User: The target is GlxC from Rhizobium meliloti: MPVIDLATTPLREFNRSLHNIQQGSNDLSYEVANPRGSHAVAVGIDGPVVVDVNGSVGYYCAGMNDGGTVTVHGSAGPGVAENMMSGKVVIEGDASQYAGATGRGGLLVIKGNAASRCGISMKGIDIVVHGNIGHMSAFMGQSGHLVVLGDAGDALGDSLYEAKLFVRGTVKSLGADCIEKEMRPEHLQKLAELLEKADVKDVRPEEFKRYGSARKLYNFNIDNADAY

The starting minibinder, 76 residues long, is: DYFSLTYSENGQIITMEYDDGLYTLTSEIVKDPDDPDESKVVITFEDPDGDVQEWTYPDDSDAYLSKTREIIAEYF

Where do they meet?

Model: The binder's strands and helix cover a hydrophobic patch formed by target V43, Y60, M64 and M85, bordered by charged R12, D66, E82 and R104. All structures and binding effects here are computed predictions, not laboratory measurements. Each round compares a binder variant with the parent, the best design so far.

User: Round 1 is T68Q, at a helix threonine resting against target M64. What happens?

Model: The swap is predicted to be harmless, without benefit, so the parent stays. Glutamine keeps the M64 contact, which may be why little changes.

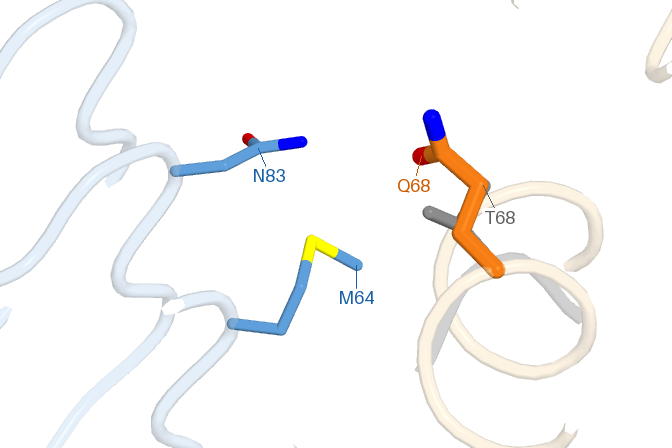
T68Q beside target M64 and N83, with the old side chain gray, the new one orange and target residues blue. The close-ups each come from a single predicted structure, whose polar contacts are dashed; the description keeps to bonds found in a majority of the models.

User: And R69S/I72W/F76K? R69 touches target G44 and M64 and pairs with D66, I72 meets target V43 and Y60, and F76's backbone hydrogen-bonds to target N15.

Model: Together they are predicted to weaken binding greatly and are discarded. No reliable pose emerges. Tryptophan may crowd the patch, but no single swap can be blamed.

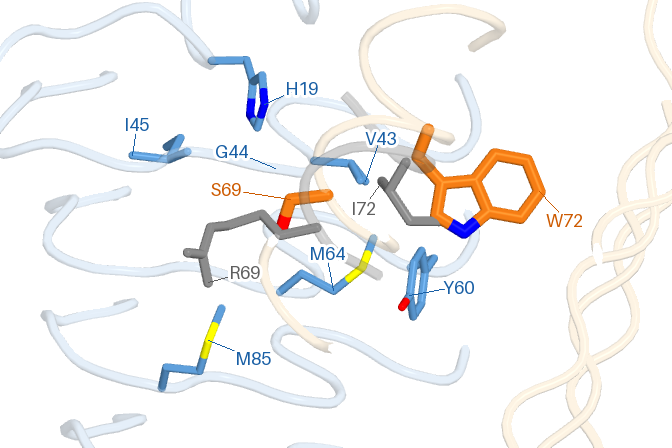
R69S and I72W near target V43, G44, Y60 and M64.

User: What about R69K/E74Y? R69 has that salt bridge, and E74's backbone bonds to target R16.

Model: Predicted affinity holds steady, and the parent remains. Lysine pairs with target D46 and D66, while Y74 retains the backbone bond, so both apparently cover the old roles.

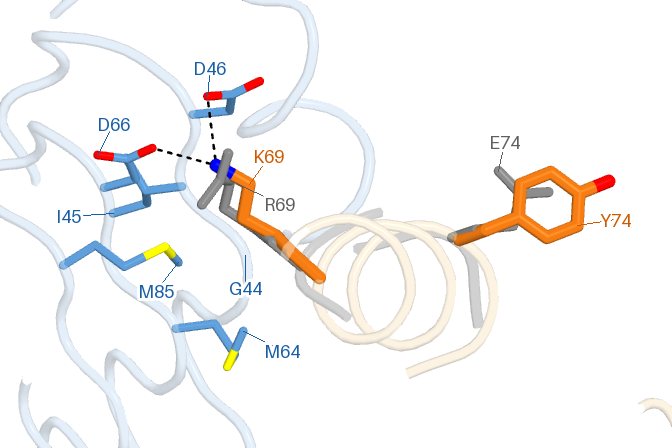
R69K and E74Y, with target D46, M64 and D66.

User: Round 4 is Y18T, replacing a loop tyrosine that leans on target R12.

Model: This is predicted to be neutral and isn't kept. Threonine still touches R12. Binder D20 and Y23 lose their bonds to that arginine, perhaps offset by a salt bridge from binder E74 to target R16.

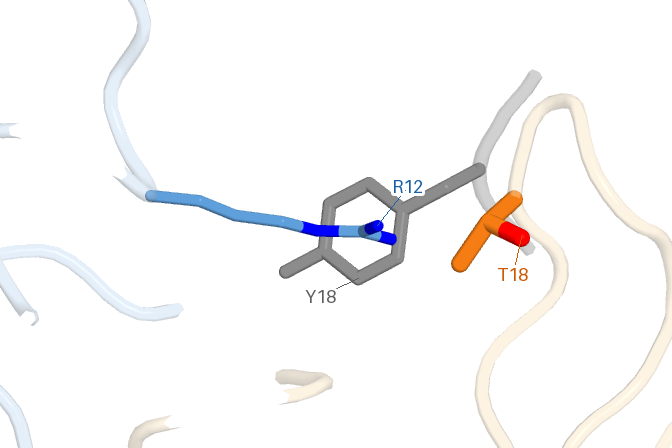
Y18T next to target R12.

User: Suppose it becomes Y18T/Y64D/T68L? Y18 and T68 contact target R12 and M64, while Y64 grazes target R104.

Model: Expected affinity is about the same, leaving the parent in place. D64 forms a salt bridge with R104 and L68 meets M64, but T18 lets go of R12. Gains and losses may cancel.

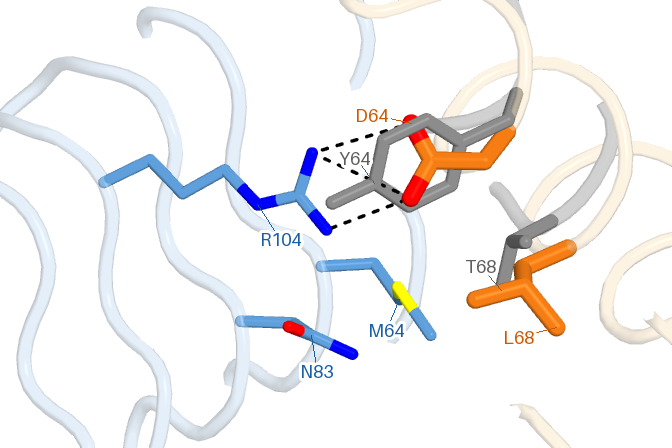
T68L and Y64D with target M64, N83 and R104.

User: How does D62M fare? This helix aspartate lies against target M85.

Model: It is predicted to be harmless but no better, so it is left out. Methionine touches the same M85, suggesting that extra hydrophobicity buys little here.

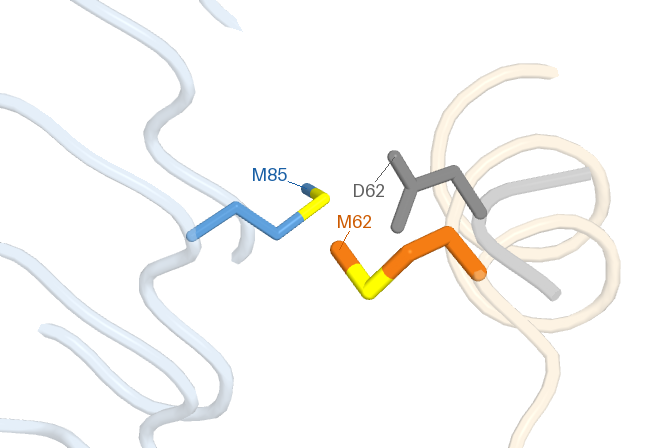
D62M beside target M85.

User: Round 7 is I72D, at the isoleucine contacting target V43 and Y60.

Model: The swap is expected to reduce affinity sharply and is rejected. The binder cannot be placed with confidence. A charge on this hydrophobic patch probably sheds its water without finding a partner.

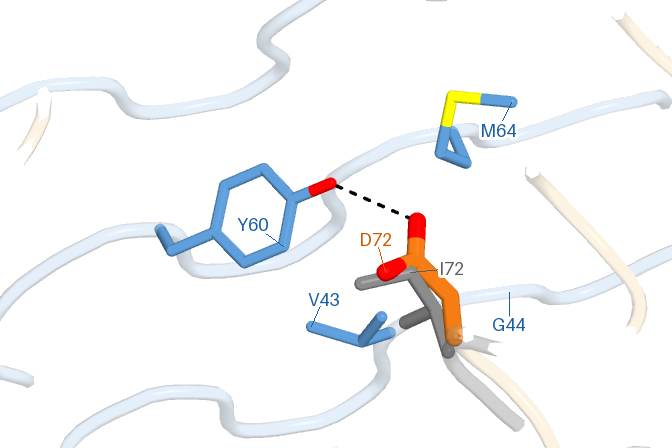
I72D among target V43, G44, Y60 and M64.

User: Next is Y7I/Q12L/L65Y. Y7 touches target E82, Y98 and A101, Q12 hydrogen-bonds to E82, and L65 meets target M85 and R104.

Model: The trio is predicted to strengthen binding and becomes the parent. I7 keeps E82 and Y98, L12 brushes target Y60 and E82, and Y65 lies against target N83 and R104. The shapes may fit better, though this round cannot apportion credit.

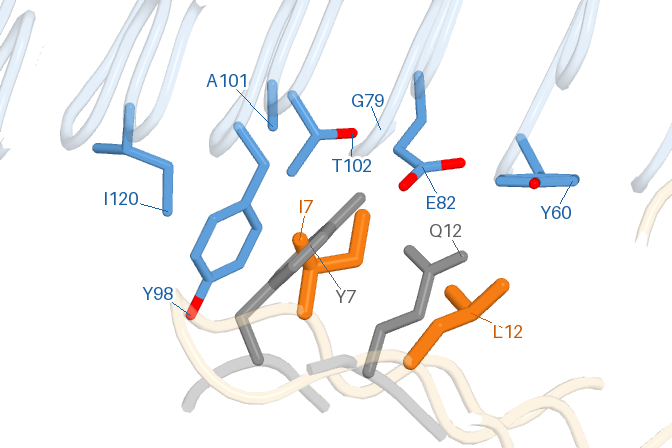
Y7I and Q12L near target Y60, E82 and Y98.

User: What of L5I/Y18N/Y65L? L5 contacts target Y59, Y60 and P78, Y18 target R12, and Y65 target N83 and R104.

Model: Predicted binding hardly moves, and the parent stands. I5 keeps both tyrosines, N18 has no stable contact, and L65 meets target M64, M85 and R104. New packing may balance the losses around R12.

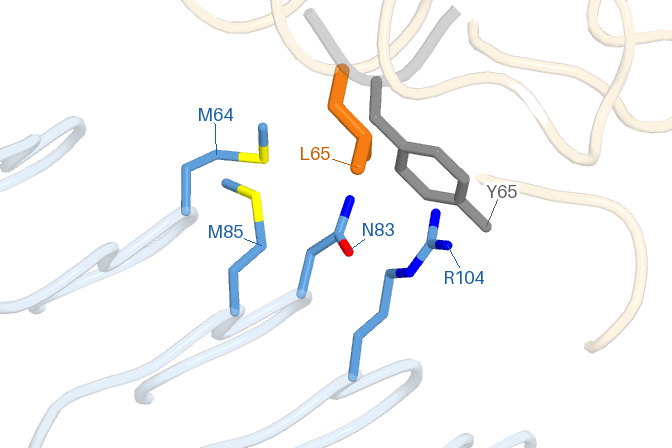
Y65L with target M64, N83, M85 and R104.

User: Round 10 is Y18F/T68Q, at the contacts with target R12 and M64.

Model: This pair is expected to enhance affinity greatly and is carried forward. Both residues keep their partners, while binder I7 gains target A101 and I120, and binder M16 gains target A40. T68Q alone is neutral in round 1, so Y18F or the changed background may matter; the contacts don't explain so large a gain.

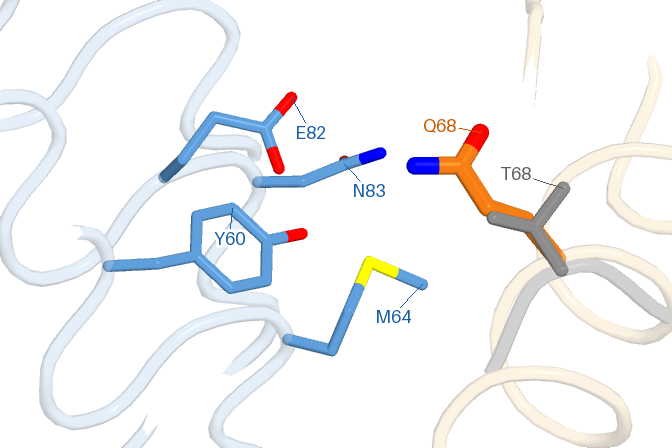
T68Q near target Y60, M64, E82 and N83.

User: And S27R, at a strand serine with no consistent target contact?

Model: It is predicted to be slightly helpful, giving a new parent. Arginine forms a salt bridge with target E82 and a hydrogen bond with target N83, probably thanks to its reach. Binder F3 and I7 lose some packing, which may limit the benefit.

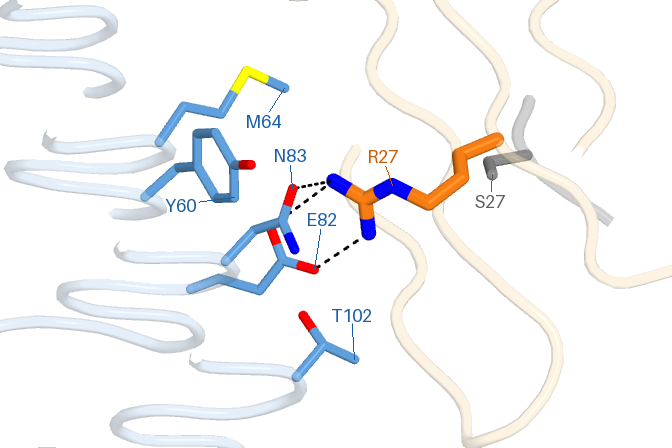
S27R with target E82 and N83.

User: What does Y65L/Q68L do? Y65 now touches target N83, M85 and R104; Q68 touches target M64 and hydrogen-bonds to N83.

Model: It is predicted to weaken binding, so the parent stays. The leucines retain only M85 and M64, respectively. Leucine is tolerated at each position in earlier combinations, so losing both links to N83 together may be the cost.

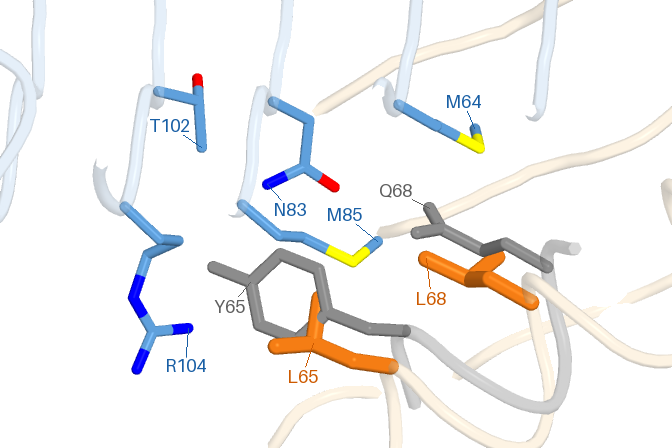
Y65L and Q68L beside target M64, N83 and M85.

User: Round 13 is F76E. The terminal phenylalanine only skims target R12 and N15.

Model: This is predicted to be harmful and is dropped. Glutamate contacts both and hydrogen-bonds to target R16 and H19, yet binder I72 loses target V43. Added bonds at the edge may not repay disturbed central packing.

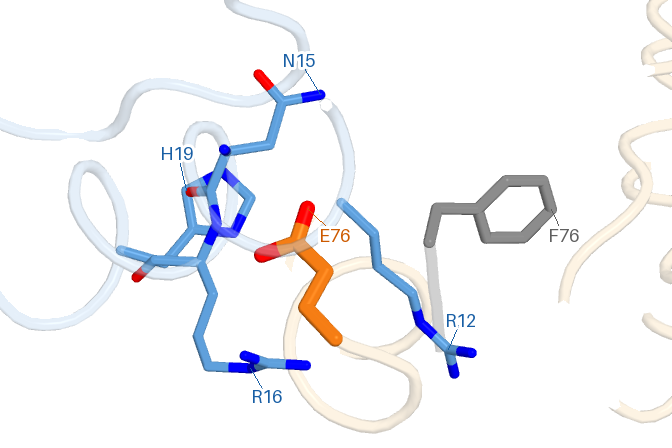
F76E near target R12, N15, R16 and H19, with the old binder laid onto the new pose.

User: How about E9Y, at a loop glutamate against target F139 and M140?

Model: That swap is expected to reduce affinity and isn't adopted. Tyrosine instead meets target E82, Y98 and A101, and the pose shifts. Binder F3 and L5 both lose target Y59, a plausible source of the penalty.

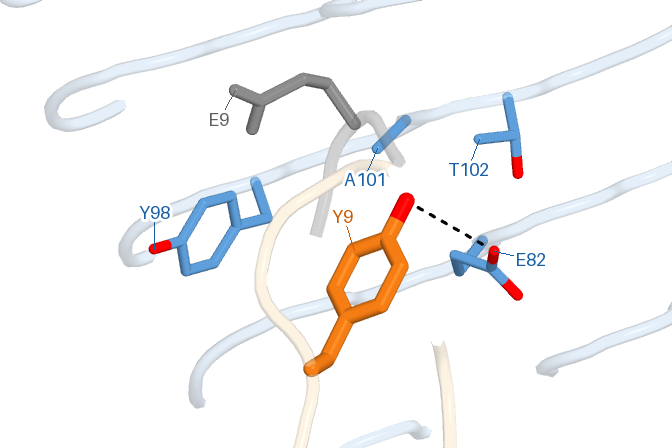
E9Y near target E82, Y98 and A101, with the old binder overlaid on the new pose.

User: And E9S/D62E? E9 has those same contacts, and D62 now pairs with target R104.

Model: The pair is predicted to be harmless, and the parent is unchanged. S9 keeps target F139 and bonds through its backbone to target S121. E62 loses its partner, but a salt bridge from binder D60 to target K123 may compensate.

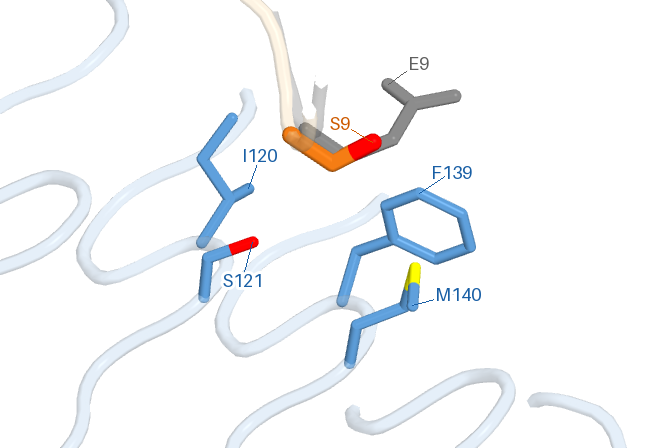
E9S with target S121, F139 and M140.

User: Round 16 is I7Y. The isoleucine touches target E82 and Y98, with a backbone bond to Y98.

Model: Restoring tyrosine is predicted to weaken binding, so isoleucine stays. The ring hydrogen-bonds to target E82 and T102, but the backbone bond disappears and binder E9 leaves target F139 and M140. Its bulk may displace the neighboring loop.

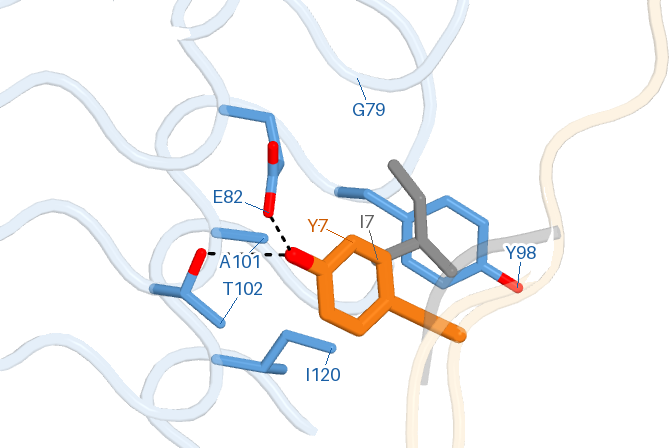
I7Y among target E82, Y98, A101 and T102.

User: What about R69L? The arginine lies against target G44 and D46 and pairs with target D66.

Model: Leucine is expected to enhance affinity and is kept. It retains G44 and D46 without the salt bridge, while binder Y64 bonds to target R104 and binder Y65 to the backbone of target N65. A shorter side chain may let the helix settle better.

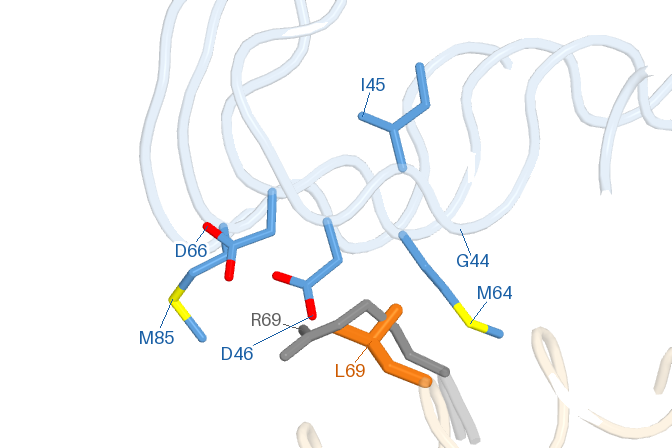
R69L beside target G44, D46 and D66.

User: Which design is best overall?

Model: The one carrying Y7I/Q12L/Y18F/S27R/L65Y/T68Q/R69L, with a confidently modelled interface and far stronger predicted binding than the start: DYFSLTISENGLIITMEFDDGLYTLTREIVKDPDDPDESKVVITFEDPDGDVQEWTYPDDSDAYYSKQLEIIAEYF

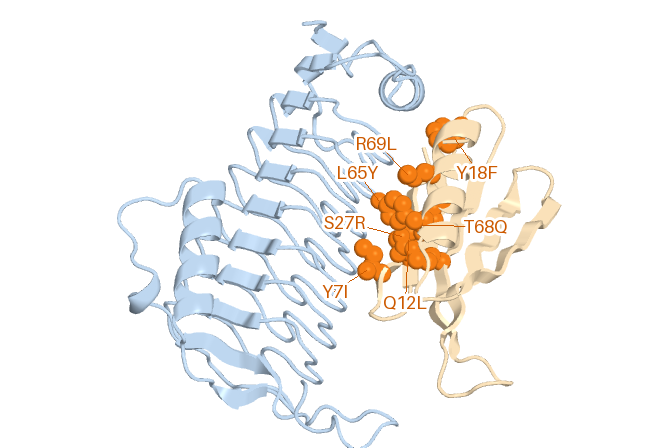
The final complex, with the target pale blue, the binder pale orange and changed side chains as orange spheres.

User: So what does this target want from a binder?

Model: The predictions favor a hydrophobic center. Binder I72 covers target V43 and M64, while binder F3, L5, L12 and I14 spread over target H39, Y59 and Y60. Compact aliphatic residues suit binder positions 7 and 69, where isoleucine outperforms tyrosine and leucine outperforms arginine.

Around that center, they favor polar groups that reach target E82 and N83: binder R27, Y65 and Q68, although the support for the latter two comes from combined swaps. At the edges, binder F18 and D20 offer a ring and an acid to target R12, as binder Y64 and D62 do to target R104.

They argue against aspartate at binder position 72, tyrosine at 7 or 9, glutamate at 76, and leucines at 65 and 68 together. Extra contacts for one side chain can accompany weaker predicted binding when packing elsewhere is lost.